# An antibody Fv against a Rhodomicrobium phage tail assembly protein

A negatively charged glutamate sits among the greasy side chains of a helical surface on our target, a phage tail assembly protein from Rhodomicrobium (possibly one domain of it). All structures and outcomes here are computed, not measured.

Target: MAAPAKETIYKLLVPVTFEGSERTEIKLRRVKARDIRDLEREDAGSAQTFFLISRLSGWPPEGVEEMDAADIEGVATIIEGFIGKKRPRR

Starting binder: VH: QVQLQESGPGLVKPSQTLSLTCTVSGYSDASIIRDNWIRQHPGKGLEWIGYISQIGLRYYNPSLKSRVTISRDTSKNQFSLKLSSVTAADTAVYYCARSEETAAYWGQGTLVTVSS VL: DVVMTQSPLSLPVTLGQPASISCRSSQSLIDVSGKNRLEWFQQRPGQSPRLLIYGGSNRASGVPDRFSGSGSGTDFTLKISRVEAEDVGVYYCYQKGISSSTFGQGTKLEIK

Here is the predicted structure of the unmutated complex.
């Protein structure tokens, strides 16, 4: 498998407007160890998910909070895949 | 392959916290992993309690979520369930299970009885 | 909340005959990639559950080909083409959501 892309683009089902601009897609960087560390401090459920989406996309919390629930689910699915790649054998 | 084993007390008093640990052994190549707790009341069906994902995202059954905490200790290959303020209604067989896209692995289950 | 409803709840079957179990969800189980987040589990008496079908229609490794899953969206079916004695147990459909998951009530399959 080639090296994973630095960013993944997800096209929103429902556009979101914040900071005077309509957004039709969201870019997500890959998860880093510091993101996992900081995620442990967040409450379970939607708070942790909004935190992580905001962290990986650079979107402000108010933008993430306006996302359609189906798009939250789609983005969460992408994020779950960032770590689960096959490990090198020793 | 992947093996899971529940451990913890089989008897818990009302109002206490039920605490269970699942030890995971073996390797998996799966890209997405969820580590679940599931219970089964005597003579009844399966009830999903919650999961913790590989990166630590936690989701709980809405009917239980005020009382549930699921956590992971990666240094020990373990994940845990705490269910607070138990009553007799929490008596059940508790399973841990690893869910992948195309596979699932279950512990053998442990009976937890809530009684005075 | 996603509600999963199985039918029938009790299924007596003559050995060697087909069996069919229905599962209906209160919401579509198709994810953004077009896959169904629906699984079927078998629980034999005294044992832990075992995955039979993932993605609505795909057999898990080691599952005999007499088991098949079909359906999409809200309506799913598990079929056993020829019931064997070892198939006695309870069958559960399961929606595998991101934020929650739900088992159906279970269907108890018995040999009559």
């Amino acid at each position: 498998m080639a090296a994973p892309a630095k960013e993944t683009i997800y096209k929103l089902l429902v556009p979101v407007t914040f900071e005077g601009s309509e957004r039709t897609e969201i870019k997500l960087r890959r998860v880093k160890a510091r993101d996992i560390r900081d995620l442990e401090r967040e409450d379970a459920g939607s708070a942790q998910t909004f935190f992580l989406i905001s962290r990986l996309s650079g979107w402000p919390p108010e933008g993430v909070e306006e996302m359609d629930a189906a798009d939250i689910e789609g983005v969460a699915t992408i994020i779950e895949g960032f770590i689960g790649k096959k490990r090198p054998r020793r | 392959q992947v093996q899971l084993q529940e451990s913890g007390p089989g008897l818990v008093k009302p109002s206490q916290t039920l605490s269970l640990t699942c030890t995971v052994s073996g390797y998996s190549d799966a890209s997405i992993i969820r580590d679940n707790w599931i219970r089964q009341h005597p003579g009844k069906g399966l009830e999903w309690i919650g999961y913790i994902s590989q990166i630590g995202l936690r989701y709980y059954n809405p009917s239980l979520k005020s009382r549930v905490t699921i956590s992971r200790d990666t240094s020990k290959n373990q994940f845990s369930l705490k269910l607070s303020s138990v009553t007799a209604a929490d008596t059940a067989v508790y399973y841990c299970a690893r869910s992948e896209e195309t596979a699932a692995y279950w512990g053998q289950g442990t009976l937890v009885t809530v009684s005075s | 909340d996603v509600v999963m409803t199985q039918s029938p709840l009790s299924l007596p079957v003559t050995l060697g005959q087909p069996a069919s179990i229905s599962c209906r969800s209160s919401q579509s189980l198709i994810d953004v990639s077009g896959k169904n987040r629906l699984e079927w589990f078998q629980q034999r008496p005294g044992q832990s559950p075992r995955l039979l079908i993932y993605g609505g229609s795909n057999r898990a490794s080691g599952v005999p080909d007499r088991f098949s899953g079909s359906g999409s969206g809200t309506d799913f079916t598990l079929k056993i083409s020829r019931v064997e004695a070892e198939d006695v147990g309870v069958y559960y459909c399961y929606q595998k959501g991101i934020s929650s998951s739900t088992f159906g009530q279970g269907t108890k399959l018995e040999i009559k």

Binder residues carry H: (heavy chain) or L: (light chain), while target residues have no prefix. Numbering is sequential along each chain.

Initially, CDR-H2 spans target helix and loop from I36 to L52 and reaches I83. In CDR-H1, H:R34 forms a salt bridge with that glutamate, E80, while L:R37 in CDR-L1 pairs with E73. Each trial modifies the reference, the best design so far.

## Trial 1: I to Y at position H:55, G to S at H:56, I to T at L:98

Will this variant bind worse?

Prediction: Yes, worse.

H:Y55 adds I79 to isoleucine's contacts with I36 and I83, H:S56 only grazes the target, and L:T98 in CDR-L3 gains hydrogen bonds to E73. These added contacts do not explain the decline.

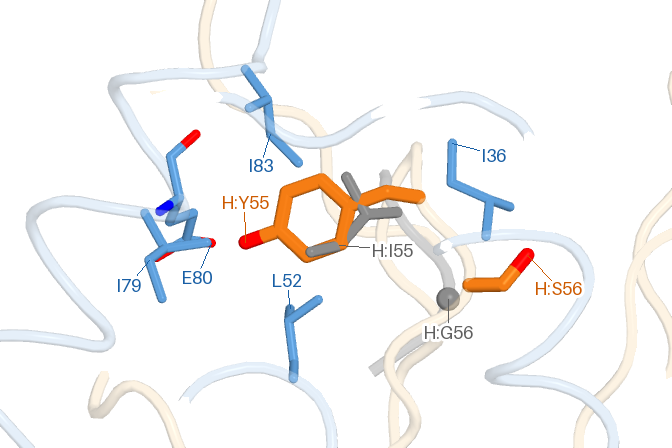
I to Y at H:55 and G to S at H:56 near I36, I79 and I83, with old side chains gray, new ones orange and target residues blue. The close-ups each come from a single predicted structure, whose polar contacts are dashed; the discussion ignores those that don't recur across predictions.

## Trial 2: Y to F at position H:59, A to G at H:103, V to S at L:32

If only improvements are worth keeping, does this set qualify?

Prediction: It doesn't; modelled binding is flat.

H:F59 still rests on G45 but lacks the hydroxyl that bonded to T49, suggesting that bond is dispensable. L:S32 loses valine's contact with G74, and H:103 in CDR-H3 makes no lasting contact either way.

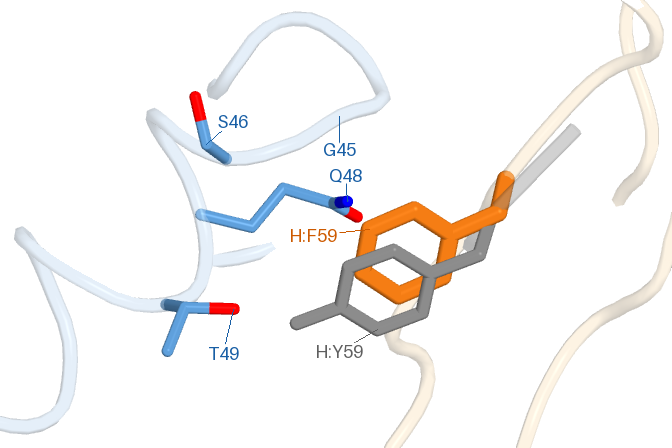
Y to F at H:59, beside G45 and T49.

## Trial 3: D to N at position H:29, S to G at H:53, Y to V at H:60

Would you expect these replacements to help?

Prediction: No, they should hinder engagement.

H:N29 settles against K86 and H:G53 still skims E80, but the shorter H:V60 no longer reaches A44. The H:R34 salt bridge also disappears. Either loss could outweigh new E80 contacts from H:Q54 and H:L57.

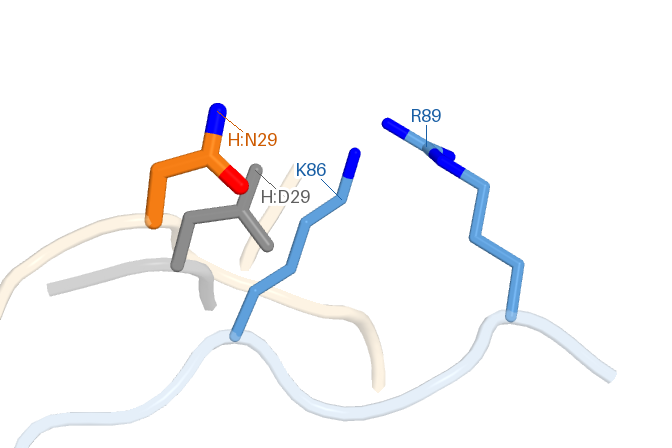
D to N at H:29, near K86 and R89.

## Trial 4: D to E at position H:29, I to D at H:32, I to Y at H:55

True or false: would this variant outperform the reference?

Prediction: False, the two would roughly tie.

H:Y55 adds contacts with V31 and I79 and bonds to the I79 and I83 backbone. However, H:D32 gives up isoleucine's fit against E80 and G81, and H:R58 loses its backbone bond to G45. H:E29 remains marginal. Gains and losses may cancel.

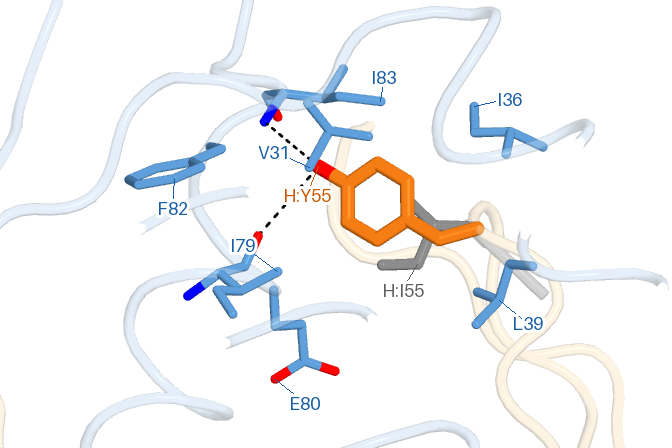
I to Y at H:55, among V31, I36, I79 and I83.

## Trial 5: S to A at position H:31, G to Y at H:56, V to I at L:32

Does this set raise, lower or preserve binding?

Prediction: It lowers it.

H:A31 stays peripheral, L:I32 extends from G74 to Y10 and L13, and H:Y56 meets I36 and E40. Contacts alone offer no explanation, though glycine may allow a loop shape that tyrosine resists.

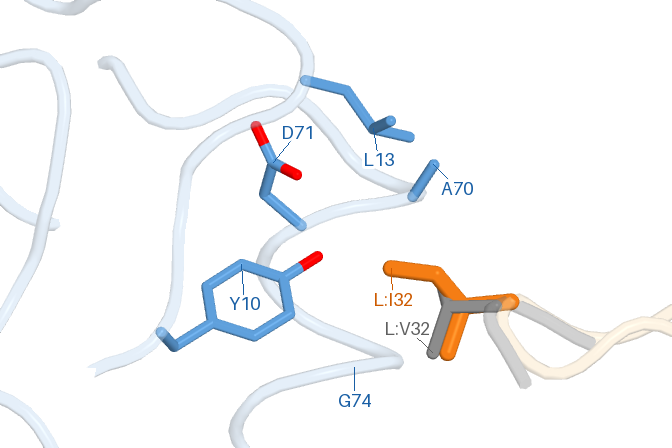
V to I at L:32, near Y10, L13 and G74.

## Trial 6: R to A at position H:34, R to Y at H:58, Y to G at H:59

What are these replacements likely to do to binding?

Prediction: Likely diminish it greatly.

No reliable complex emerges. Gone are the E80 salt bridge partner, the ring against G45, and H:R58, which hydrogen-bonded to L39, E42, G45 and Q48. Tyrosine probably cannot reproduce arginine's multiple hydrogen bonds.

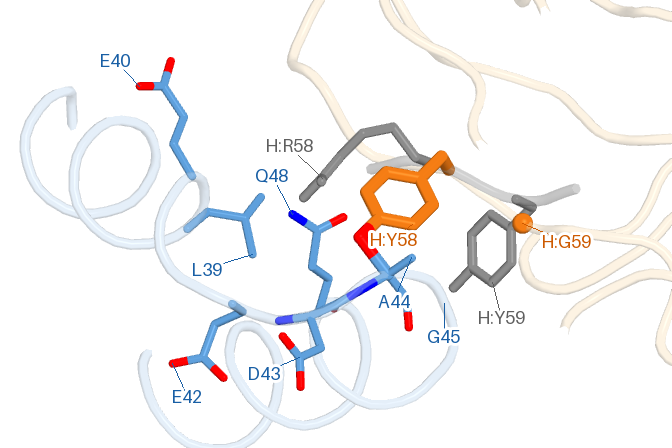
R to Y at H:58 and Y to G at H:59, near L39, E42, G45 and Q48.

## Trial 7: I to M at position H:55, G to V at H:56, Y to L at H:59

Is this variant going to bind worse?

Prediction: Yes, far worse.

The binder finds no dependable placement. Methionine keeps H:55 hydrophobic, but branched valine may strain CDR-H2, and leucine offers G45 no flat ring.

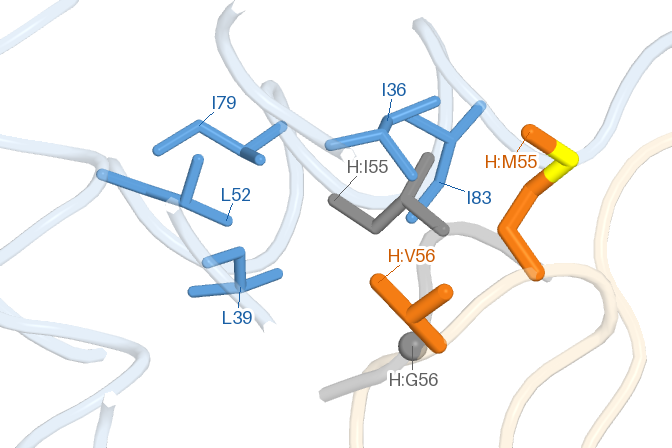
I to M at H:55 and G to V at H:56, near I36, L39 and I83.

## Trial 8: Q to L at position H:54, V to T at L:32, I to V at L:98

Does this set qualify as an improvement?

Prediction: It qualifies; computed binding goes up.

H:L54 keeps glutamine's contact with I83, plausibly as a better match for that hydrophobic side chain. L:T32 loosens from G74 and brushes Y10, L13 and A70, while L:V98 stays against E73. None earns separate credit, and all three enter the reference.

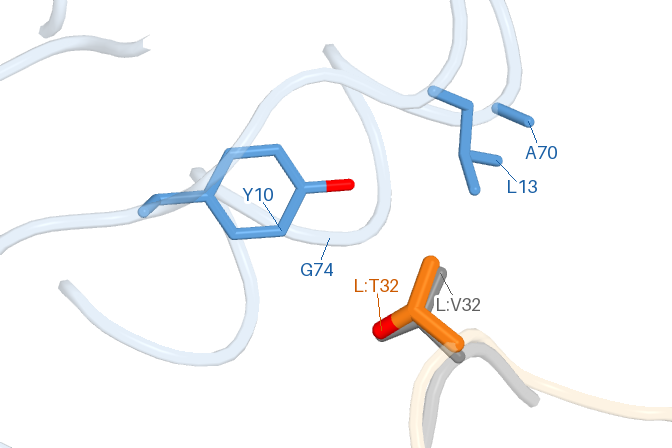
V to T at L:32, near Y10, L13, A70 and G74.

## Trial 9: R to Y at position H:34, L to R at H:57, Y to F at H:59

Should these replacements help the binder engage?

Prediction: Yes, they should help.

H:Y34 surrenders the E80 salt bridge, but H:R57 takes it over, trading leucine's L39 and Q48 contacts for L52 and a bond to T49. H:F59 loses its T49 bond and adds S46. Unchanged H:S53 now bonds to E80, so the gain may reflect better pairing around that glutamate. All three carry forward.

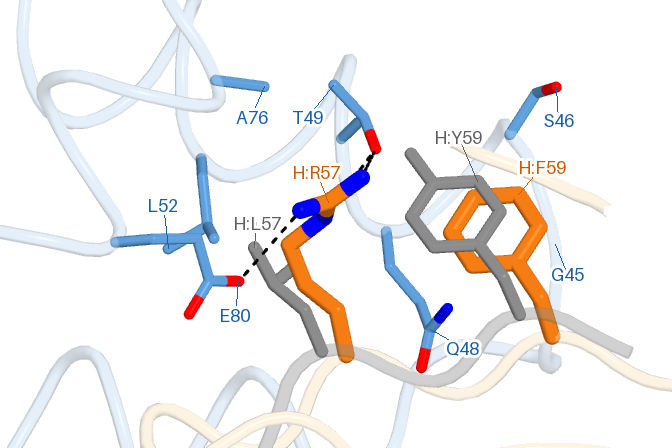
L to R at H:57 and Y to F at H:59, near G45, T49, L52 and E80.

## Trial 10: G to L at position H:56, F to Y at H:59, R to A at L:37

True or false: would this variant beat the reference?

Prediction: False, it would fall far short.

The docking becomes uncertain. Tyrosine occupied H:59 in earlier references, so likelier causes are bulk at H:56 or losing the L:R37 salt bridge to E73.

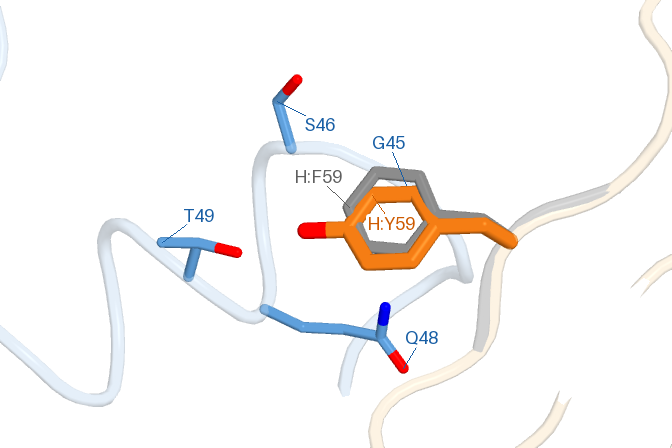
F to Y at H:59, overlaid on the earlier pose near G45 and T49.

## Trial 11: I to T at position H:32, S to H at H:53, L to D at H:54

Is binding raised, lowered or preserved?

Prediction: Lowered sharply.

No trustworthy arrangement appears. Threonine shrinks the side chain that lay on T77 and E80, histidine replaces the serine bonded to E80, and aspartate brings a probably unwelcome charge beside I83.

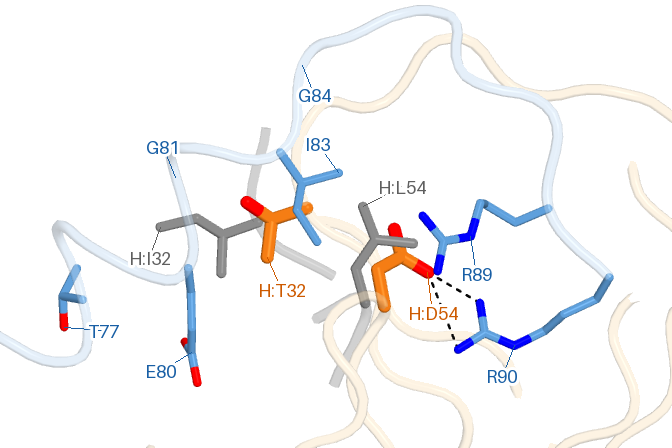
L to D at H:54 and I to T at H:32, near T77, E80 and I83.

## Trial 12: D to P at position H:29, S to R at H:53, D to E at L:31

What is this set likely to do?

Prediction: Likely weaken binding severely.

Arginine seems a natural partner for E80, yet the model cannot place this binder confidently. It may not fit where serine did, or proline may distort CDR-H1. L:E31 retains a negative charge that sat near E73.

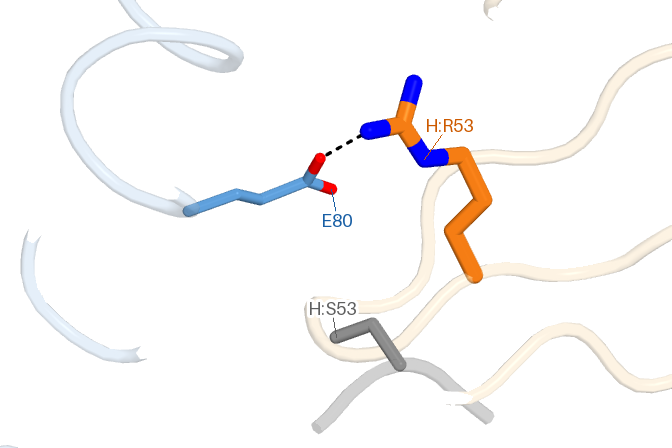
S to R at H:53, beside E80.

## Trial 13: Y to F at position H:27, F to H at H:59, T to D at L:32

Will this variant bind less well?

Prediction: Yes, much less well.

The binding geometry is unresolved. H:F27 conserves the ring that touched P88. More suspect are the polar histidine, replacing phenylalanine against G45 and S46, and a charge where threonine met A70.

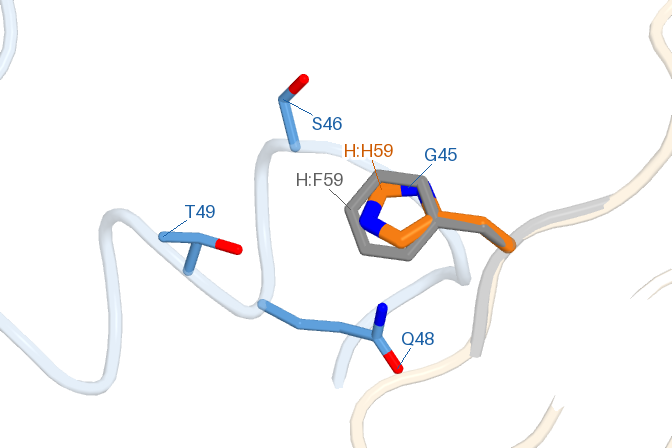
F to H at H:59, overlaid on the earlier pose near G45 and S46.

## Trial 14: S to F at position H:31, L to Y at H:54, T to Y at L:32

Do these replacements earn a place by improving binding?

Prediction: They don't; expected binding drops steeply.

Three large rings replace smaller residues that lay near G81, I83 and A70, respectively. Crowding is plausible, but there is no credible complex to inspect.

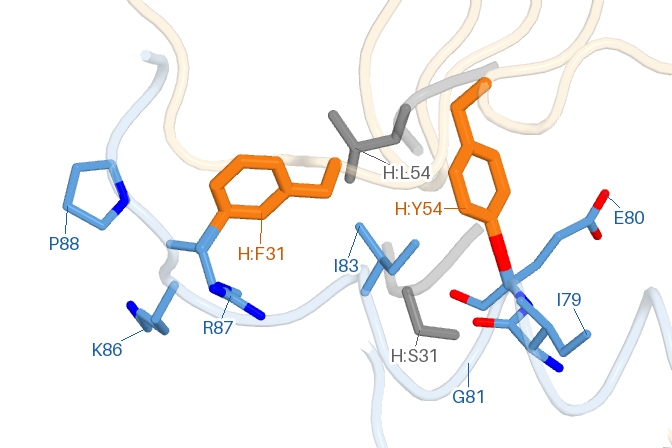
L to Y at H:54 and S to F at H:31, near E80, G81 and I83.

## Trial 15: Y to L at position H:34, S to Y at H:53, L to P at H:54

Would you expect this set to aid engagement?

Prediction: No, it should hinder it badly.

H:Y53 leans on E80 without serine's hydrogen bond, H:L34 slips out of contact, and H:P54 still touches I83. Neighbors gain backbone bonds but lose contacts with Q48, S46 and T77. The lost serine bond or proline's rigidity may contribute.

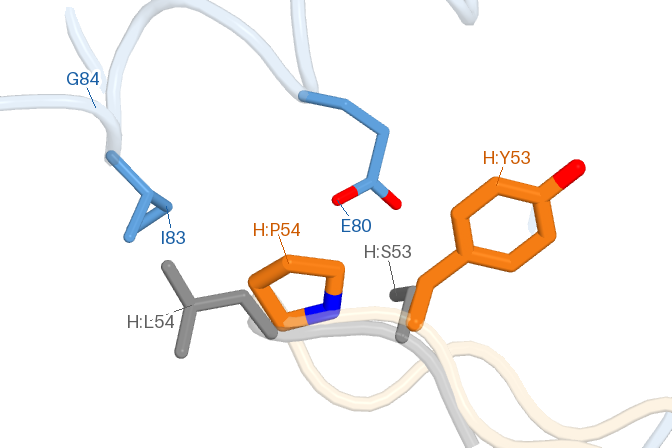
L to P at H:54 and S to Y at H:53, near E80 and I83.

## Trial 16: R to L at position H:57, F to Y at H:59, V to F at L:98

True or false: would this variant surpass the reference?

Prediction: True, it would outperform it.

Two replacements restore starting residues: H:L57 exchanges the salt bridge for hydrophobic contact with L39 and Q48, and H:Y59 regains its T49 bond. L:F98 reaches beyond E73 to T49 and A76, while the H:L54 and H:I55 backbones bond to E80. Broader packing may explain the gain. All three are kept.

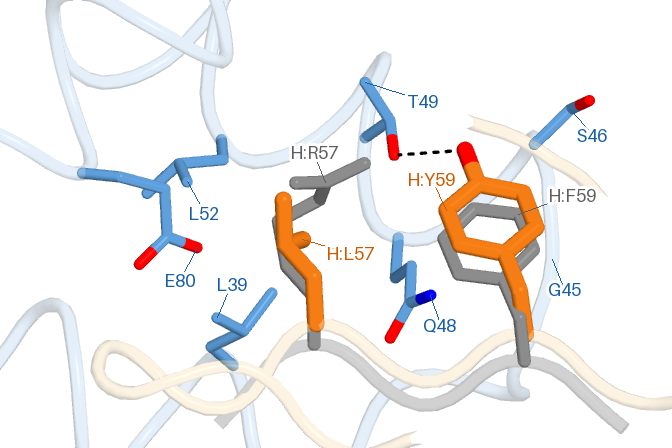
R to L at H:57 and F to Y at H:59, near L39, T49, L52 and E80.

## Trial 17: G to M at position H:56, L to W at H:57, Y to Q at H:59

Do these replacements raise, lower or preserve binding?

Prediction: They lower it greatly.

H:M56 reaches E40, H:W57 leaves L39 for T49, A76 and I79, and H:Q59 keeps tyrosine's partners. But the binder shifts, perhaps displaced by the added bulk, and H:S53 and H:L54 lose their holds on E80 and I83.

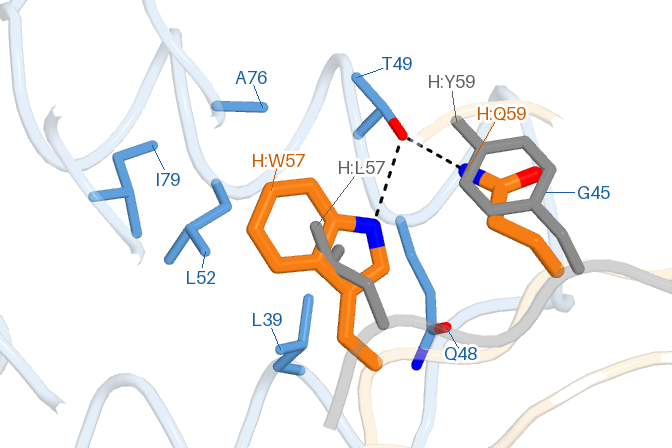
L to W at H:57 and Y to Q at H:59, near T49, L52, A76 and I79.

## Trial 18: L to I at position H:54, R to F at H:58, T to K at L:32

What is the likely effect on binding?

Prediction: Likely a large loss.

No convincing fit is found. Phenylalanine cannot supply the side-chain hydrogen bonds of H:R58, a plausible cause. Isoleucine also alters the shape facing I83, and lysine brings charge near L13 and A70.

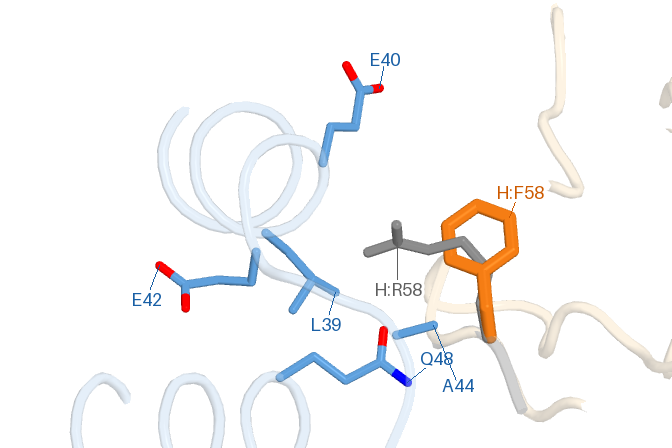
R to F at H:58, overlaid on the earlier pose near L39, E42 and Q48.

## What this target wants

The best design comes from trial 16, with a confidently modelled interface and far better predicted binding than the start. Its new residues are H:Y34, H:L54, L:T32 and L:F98.

Final binder: VH: QVQLQESGPGLVKPSQTLSLTCTVSGYSDASIIYDNWIRQHPGKGLEWIGYISLIGLRYYNPSLKSRVTISRDTSKNQFSLKLSSVTAADTAVYYCARSEETAAYWGQGTLVTVSS VL: DVVMTQSPLSLPVTLGQPASISCRSSQSLIDTSGKNRLEWFQQRPGQSPRLLIYGGSNRASGVPDRFSGSGSGTDFTLKISRVEAEDVGVYYCYQKGFSSSTFGQGTKLEIK

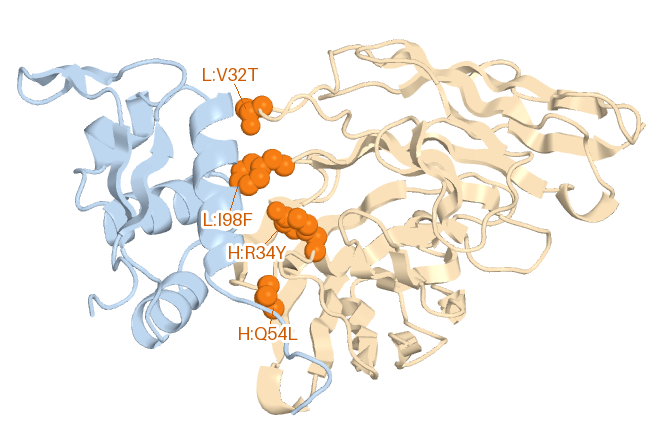
The final complex, with the target pale blue, the binder pale orange and side chains differing from the start as orange spheres.

Because replacements came in groups, preferences at single positions are inferences. The predictions favor an interface carried by CDR-H2: a small hydrogen-bonding serine at H:53 for E80, leucine at H:54 and isoleucine at H:55 against I83, and glycine at H:56. Leucine at H:57 suits L39 and L52, although arginine can work by reaching E80. Arginine at H:58 ties down the stretch from L39 to Q48, followed by tyrosine or phenylalanine at H:59 over G45 and tyrosine at H:60 against A44.

On the light chain, they favor L:R37 paired with E73, a modest uncharged residue at L:32, and phenylalanine at L:98 between T49 and A76.

They disfavor side chains at H:56, bulk at H:53, rings at H:58 and charge at L:32. Extra contacts alone are a poor guide, and E80 appears well served by hydrogen bonds without a salt bridge.